# Antibody variants against a bacterial DUF1659 domain-containing protein

Target, DUF1659 domain-containing protein: MAIVVTVPRDSALQLRLVVGTNPDTGAPIINSKTFNKIKSTAIEQDAYDVATALTGLQKYTVDEVRFGKESVLTE

Starting Fv, with heavy (HC) and light (LC) chains each numbered sequentially: VH: QVQLVQSGAEVKKPGSSVKVSCKASGGSLNILAWSWVRQAPGQGLEWMGGIIVVFGIPNYAQKFQGRVTITADESSAYMELSSLRSEDTAVYYCATYTFTENKVRRRYWGQGTLVTVSS VL: DIQMTQSPSTLSASVGDRVTITCRASQNIDNRLAWYQQKPGKAPNLLIYKATNLDTGVPSRFSGSGSGTEFTLTISSLQPDDLATYYCQQYNNGITFGQGTKVEVK

Here is the predicted structure of the unmutated complex.
Amino acid sequence: MAIVVTVPRDSALQLRLVVGTNPDTGAPIINSKTFNKIKSTAIEQDAYDVATALTGLQKYTVDEVRFGKESVLTE
Amino acid sequence: QVQLVQSGAEVKKPGSSVKVSCKASGGSLNILAWSWVRQAPGQGLEWMGGIIVVFGIPNYAQKFQGRVTITADESSAYMELSSLRSEDTAVYYCATYTFTENKVRRRYWGQGTLVTVSS
Amino acid sequence: DIQMTQSPSTLSASVGDRVTITCRASQNIDNRLAWYQQKPGKAPNLLIYKATNLDTGVPSRFSGSGSGTEFTLTISSLQPDDLATYYCQQYNNGITFGQGTKVEVK
Repeated sequence: MAIVVTVPRDSALQLRLVVGTNPDTGAPIINSKTFNKIKSTAIEQDAYDVATALTGLQKYTVDEVRFGKESVLTE
Repeated sequence: QVQLVQSGAEVKKPGSSVKVSCKASGGSLNILAWSWVRQAPGQGLEWMGGIIVVFGIPNYAQKFQGRVTITADESSAYMELSSLRSEDTAVYYCATYTFTENKVRRRYWGQGTLVTVSS
Repeated sequence: DIQMTQSPSTLSASVGDRVTITCRASQNIDNRLAWYQQKPGKAPNLLIYKATNLDTGVPSRFSGSGSGTEFTLTISSLQPDDLATYYCQQYNNGITFGQGTKVEVK
């Protein structure tokens, strides 16, 4: 009998940086930078604290921080 | 266990440049960013600049704009300071920002590199 | 650049005393402040981040408080091992250290 097994994959932390403003619409221009290979056991608060600590090492405003989790479903 | 190993001490003349290296070894570690901090004898800590690896564009302290260049990858970082003067005599430290499964805020520091600028 | 001003520059206290070090930022840095301890001849060691959060392995006698522009590091009961220089560091925009506070144990 096959029971679904959830196998976590590495998580991803993404910084969305405001690198400019669209001169026609005034909307922000976003450049996203993603850190892969974050262990699946990392929790969101720790990921956010890392993102915050990195903010001072670059000059752009951070629009938002995303933390993506993924799992493989198998038998 | 991660260790940051810096290049050896240097003696330089005024007007020249110095390039200090920092290399990570040991352990499986996801290094996200590098920072360079110096400390003149008997003085406080002074941030020079940093770089986020995946971003690749360094951020320099205003004091060092135009004289400092920082480059890095996932295992190594380099800091070059040009137009050296006697007040640049200091210990230069590299530090990392890392993200591990248990300790997301790990900071590792190199052993320091003494750079002496004298005639 | 954001300037960070620490006081006092030096402090002498007895074992068991409560020690307070202050740090003022030239502009609002929210809670993006760290405290470092540095012993002679060694690299700095992180004590506190996010103004109030103790780093792993840091003794509970250390605490941080404050937000915005004024921050405090407190050692509730000074120990001989706490002989060191302490630095605040903002990480809101760029990185800036305070000038340091040397703590001497009587």

All structures, and all verdicts on whether a change helped binding, were computed rather than measured.

## CDR-L2, CDR-H1 and CDR-H2

Once LC Lys50→Arg was made, predicted binding stayed about level with the starting design. This CDR-L2 lysine had packed against target Asp49 and formed a salt bridge with it. Arginine, also positive, kept the bridge without the packing, while HC Arg105 lost its bridge to target Asp46. The change was not kept.

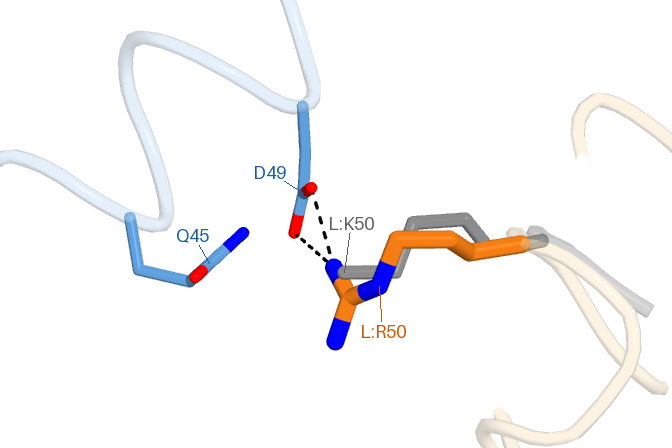
LC Lys50→Arg near target Gln45 and Asp49, with the old side chain gray, the new one orange and target residues blue. Only one of the repeated predictions is pictured each time, with dashes for its possible hydrogen bonds; the text counts only contacts that most of the models share.

HC Leu32→Ile/Ile52→Phe sharply weakened predicted affinity and was dropped. In CDR-H1, isoleucine touched target Phe35 and Leu54 just as leucine had. In CDR-H2, phenylalanine reached target Leu15 but gave up Leu57, and HC Phe55 and Arg105 lost contact with target Gln58 and Asp46, respectively. The ring may have crowded the site, though neither change was tested alone.

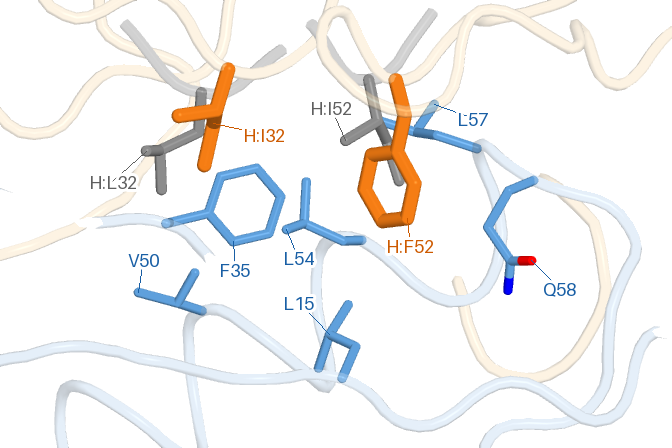
HC Leu32→Ile/Ile52→Phe among target Leu15, Phe35, Leu54, Leu57 and Gln58.

For HC Asn59→Asp, the binding outlook was negative, so asparagine stayed. Both side chains lay against target Leu57 and Gln58, but aspartate could not donate asparagine's hydrogen bond to the Gly56 backbone. LC Tyr91 also left target Thr52. A negative charge beside a leucine and backbone oxygens was plausibly costly.

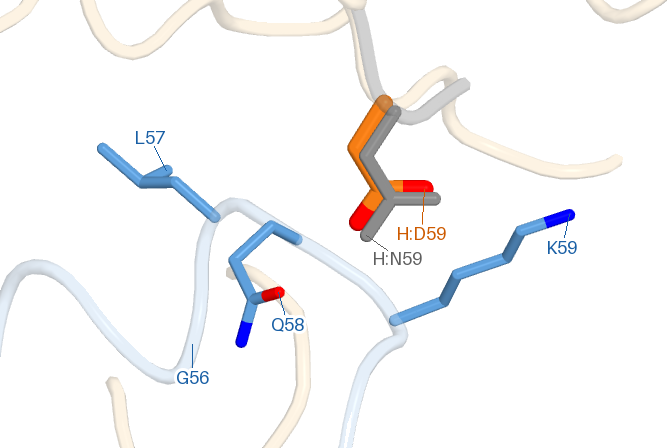
HC Asn59→Asp beside target Gly56, Leu57 and Gln58.

## CDR-H3 and CDR-L1

HC Val104→Pro shifted predicted binding favorably and became the running best. Valine in CDR-H3 had packed against Asp46 and Val50 on the target's helix, whereas proline retained only Asp46. The contacts did not explain the gain, but proline restricts backbone motion and may have steadied the loop.

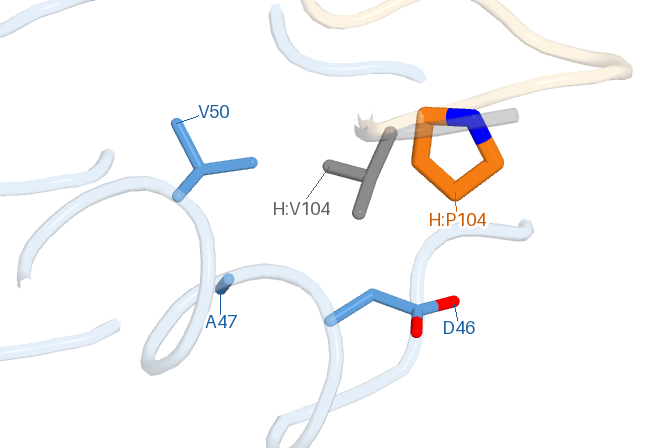
HC Val104→Pro facing target Asp46, Ala47 and Val50.

Once HC Tyr97→Ile/Thr100→Asp/Lys103→Gly was introduced, the modelled interaction strengthened, and all three CDR-H3 changes were carried forward. Isoleucine kept tyrosine's contacts with target Ala53 and Leu54, but not Leu57. HC Asp100 grazed target Lys39, where threonine had made no lasting contact. HC position 103 made none before or after, and HC Arg105 left target Val50. A less positive loop may have suited target Lys39, but no single change could be credited.

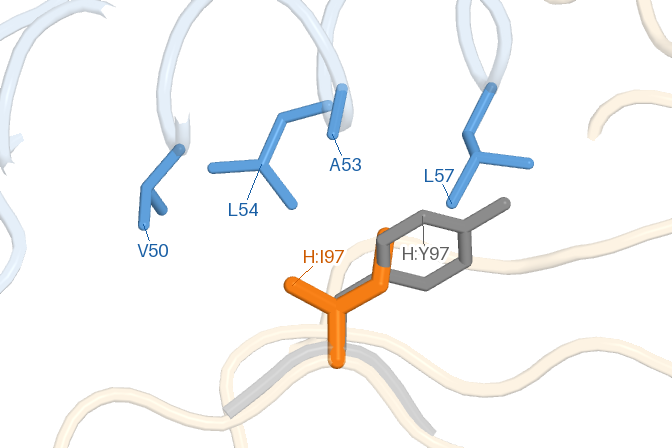
HC Tyr97→Ile near target Val50, Ala53, Leu54 and Leu57.

LC Arg32→Gln left predicted affinity essentially as it was and was not adopted. Both residues packed against target Thr52, suggesting that this CDR-L1 contact needed no charge. HC Glu101 gained a salt bridge to target Lys39, without evident net benefit.

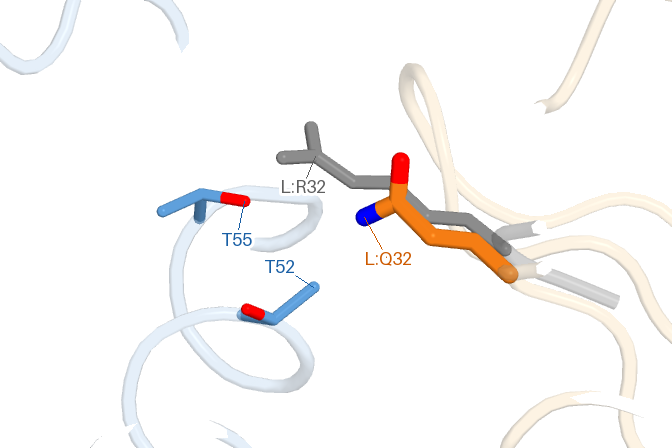
LC Arg32→Gln near target Thr52 and Thr55.

## CDR-H2 and CDR-H1

The binding outlook for HC Phe55→His/Asn59→Phe was neutral, and the running best stood. Histidine kept the old ring's contacts with target Lys33 and Gln58 but lost Leu17. At HC position 59, phenylalanine traded the hydrogen bond to target Gly56 for packing against it, while retaining Leu57 and Gln58. That bond therefore seemed replaceable, although the two changes may have offset each other.

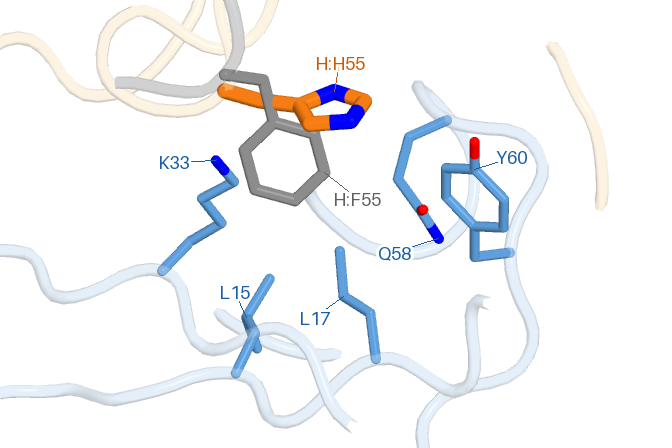
HC Phe55→His among target Leu17, Lys33, Gln58 and Tyr60.

HC Leu32→Phe, placed in the running best, improved predicted binding and was kept. Leucine had touched target Phe35 and Leu54, and the larger ring added Ile38 and Val50. Filling this hydrophobic hollow between the target's strand and helix probably outweighed the accompanying loss of the hydrogen bond from HC Asn59 to target Gly56.

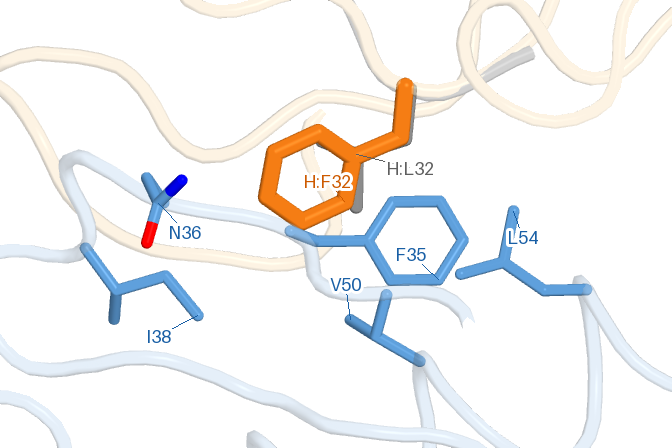
HC Leu32→Phe among target Phe35, Ile38, Val50 and Leu54.

Once HC Phe55→Asn was made, the modelled interaction weakened, so phenylalanine stayed. The ring had rested on target Leu17, Lys33 and Tyr60, while asparagine offered only a backbone hydrogen bond to Lys33. HC Ile52 also lost target Leu57, though HC Pro104 picked up target Val50. A small polar residue apparently could not replace the ring's broad surface.

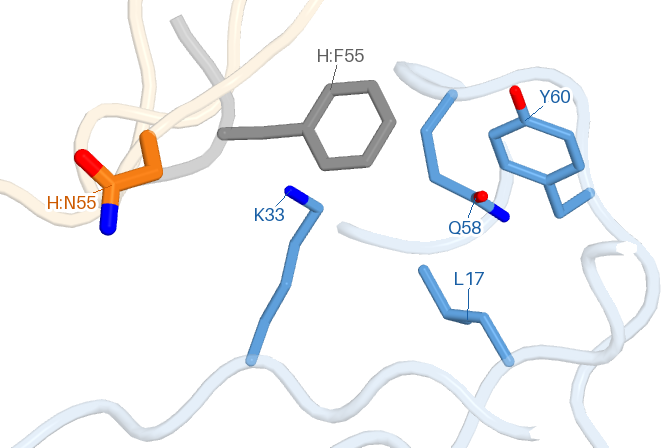
HC Phe55→Asn near target Leu17, Lys33, Gln58 and Tyr60.

HC Ile52→Leu/Phe55→Asn/Glu101→Asp lowered predicted affinity and was set aside. Leucine kept target Phe35, Leu54 and Gln58 but missed Leu57. Asparagine touched only target Lys33, which HC Val54 now also reached. In CDR-H3, aspartate formed a salt bridge with target Lys39, which glutamate had merely brushed. Because HC Phe55→Asn had been unfavorable alone, the missing ring was a likely contributor.

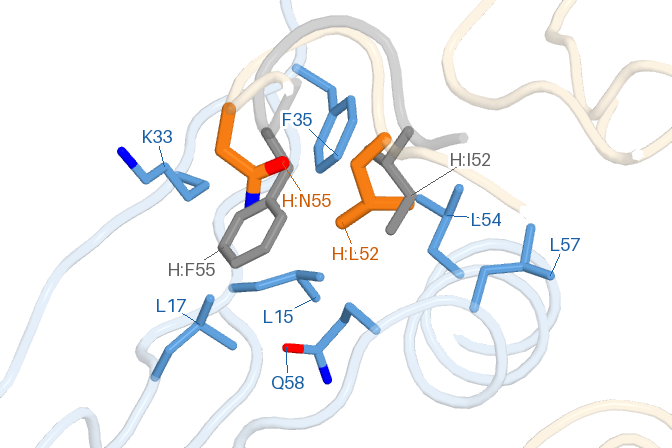
HC Ile52→Leu/Phe55→Asn near target Leu17, Lys33, Phe35, Leu54, Leu57 and Gln58.

## CDR-L3, CDR-H3 and CDR-H1

For LC Asn92→Tyr, the binding outlook was neutral, and the variant was not retained. Old and new residues only skimmed target Gly56, so the larger side chain seemed to find little to grip from this spot in CDR-L3. Elsewhere, HC Phe55 lost target Tyr60.

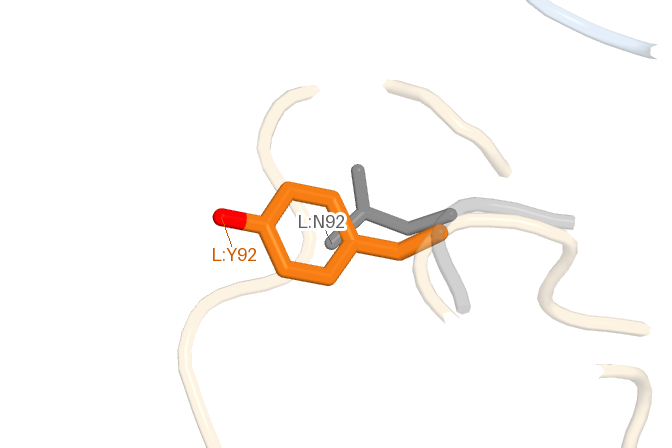
LC Asn92→Tyr, with no target residue close enough to be drawn.

LC Gly94→Asn left predicted binding about where it was, and glycine stayed. Both formed a backbone-to-backbone hydrogen bond with target Gly56, an interaction that needs no particular side chain. A new contact between HC Val54 and target Lys33 brought no apparent advantage.

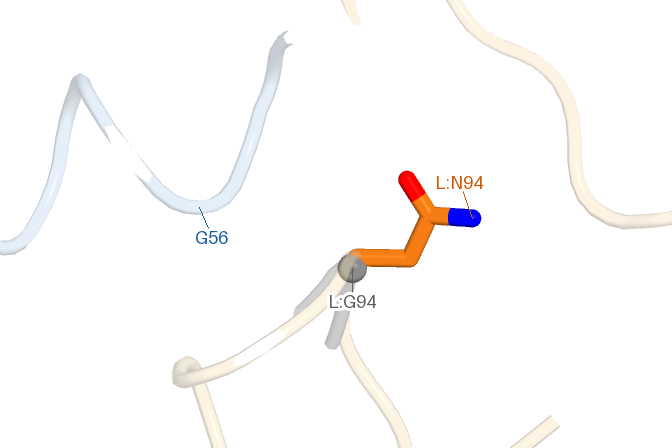
LC Gly94→Asn beside target Gly56.

With HC Phe99→Met in place, the modelled interaction was preserved, and the running best was unchanged. Methionine kept target Ala47 and Val50 and exchanged Ile38 for Asp46. Meanwhile, HC Asn30 touched target Ile38 but lost its hydrogen bond to the Asn36 backbone, HC Phe32 reached target Leu13, and HC Glu101 formed a salt bridge with target Lys39. A flexible hydrophobic chain seemed an adequate substitute for the ring.

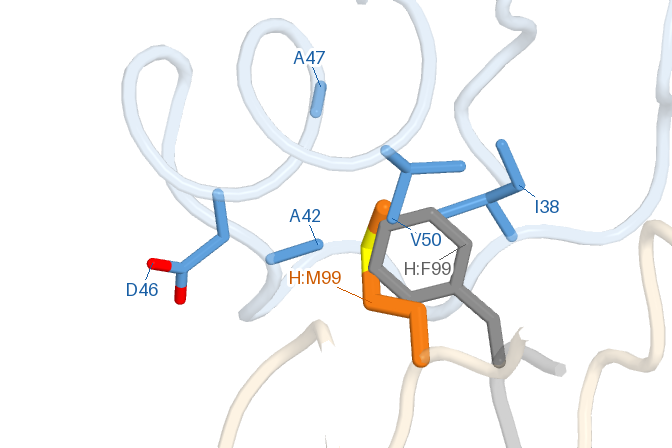
HC Phe99→Met among target Ile38, Asp46, Ala47 and Val50.

HC Glu101→Gly/LC Ile95→Leu improved predicted affinity, and the pair joined the running best. Glutamate had grazed target Lys39, and glycine sat lightly against Ile38, Lys39 and Ala42. Its neighbors engaged further: HC Asp100 made a backbone-to-backbone hydrogen bond with target Lys39, HC Asn102 packed against that lysine, and HC Arg105 reached target Ala53. The LC leucine touched target Leu57, as isoleucine had. Glycine may have let CDR-H3 settle closer, though its effect was not isolated.

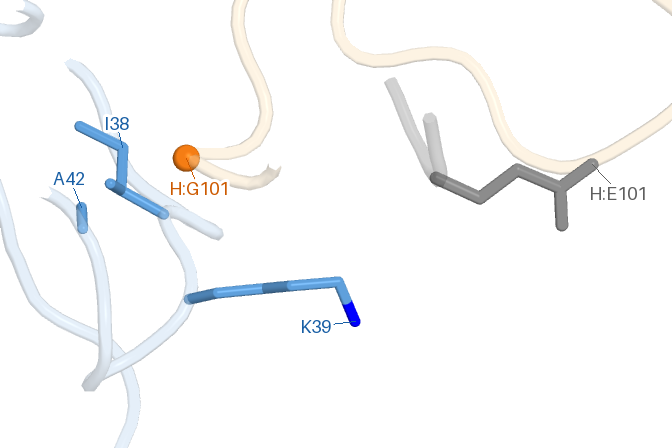
HC Glu101→Gly near target Ile38, Lys39 and Ala42, with the old binder laid onto the new pose.

The binding outlook for HC Phe99→Tyr was neutral, so phenylalanine was retained. Both rings packed against target Ile38, Asp46, Ala47 and Val50. Tyrosine added a hydrogen bond to the Ala47 backbone, which perhaps only repaid the cost of taking its hydroxyl out of water.

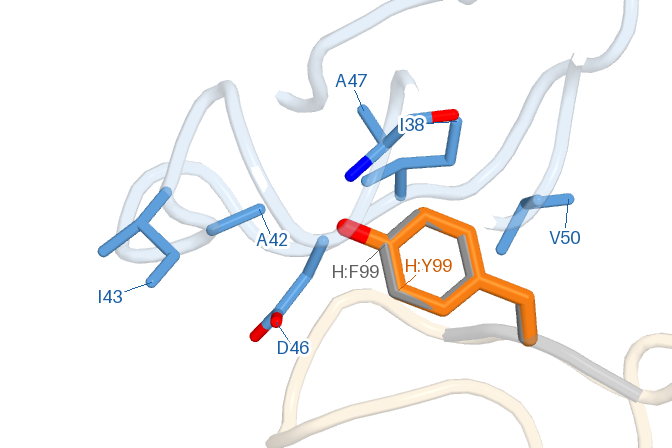
HC Phe99→Tyr among target Ile38, Asp46, Ala47 and Val50.

HC Phe32→Leu/HC Gly101→Asp/LC Leu95→Ile, placed in the running best, greatly reduced predicted binding and was discarded. The HC leucine lost target Ile38 and Val50, and the LC isoleucine only brushed target Leu57. Aspartate formed a salt bridge with target Lys39, but HC Asp100 and Asn102 lost their hold on that residue. HC Asn59 regained its bond to target Gly56, and HC Phe99 reached target Ala42. Undoing the favorable ring at HC position 32 probably explained part of the decline.

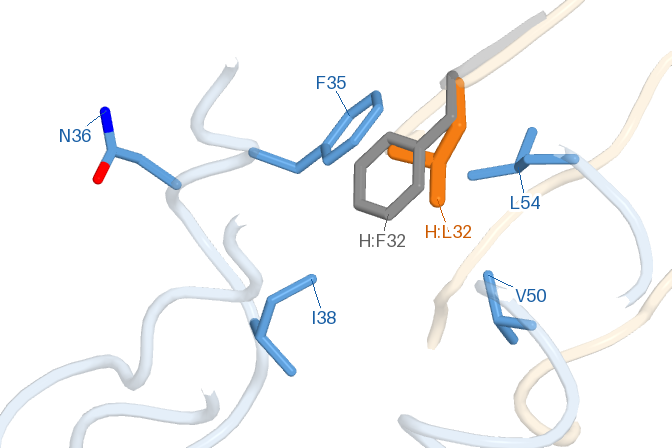
HC Phe32→Leu among target Phe35, Ile38, Val50 and Leu54.

## The complex and the target's preferences

The best design overall carried HC Leu32→Phe/Tyr97→Ile/Thr100→Asp/Glu101→Gly/Lys103→Gly/Val104→Pro and LC Ile95→Leu. It was predicted to bind far better than the starting Fv, with a confidently modelled interface.

Final Fv: VH: QVQLVQSGAEVKKPGSSVKVSCKASGGSLNIFAWSWVRQAPGQGLEWMGGIIVVFGIPNYAQKFQGRVTITADESSAYMELSSLRSEDTAVYYCATITFDGNGPRRRYWGQGTLVTVSS VL: DIQMTQSPSTLSASVGDRVTITCRASQNIDNRLAWYQQKPGKAPNLLIYKATNLDTGVPSRFSGSGSGTEFTLTISSLQPDDLATYYCQQYNNGLTFGQGTKVEVK

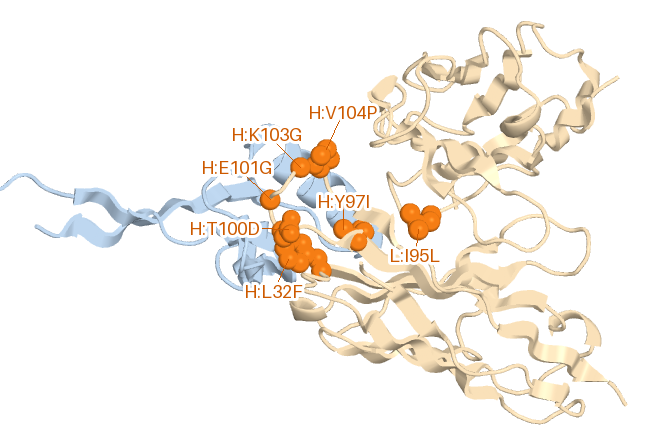
The whole final complex, with the target pale blue, the binder pale orange and side chains that differ from the start as orange spheres.

The predictions favored hydrophobic coverage of target Phe35, Ile38, Val50, Leu54 and Leu57. Phenylalanine suited HC position 32, with HC Ile52, Ile97, Trp47 and LC Leu95 covering the adjoining surface. HC position 99 accepted phenylalanine, tyrosine or methionine. HC position 55 favored a ring against target Lys33, with histidine tolerated in a paired change.

In CDR-H3, the models preferred HC Pro104 and, within combined changes, glycines at HC positions 101 and 103, with the loop's backbone bonded to target Lys39. Around this core, HC Asn30 and LC Gly94 bonded to the target's backbone, and either lysine or arginine at LC position 50 paired with target Asp49.

The predictions argued against aspartate at HC position 59 and asparagine at HC position 55. Replacing HC Ile52 also looked risky, though it was only tried in combinations. Salt bridges from HC position 101 to target Lys39 never accompanied a predicted gain, so the models gave no reason to trade hydrophobic packing or close loop contact for one.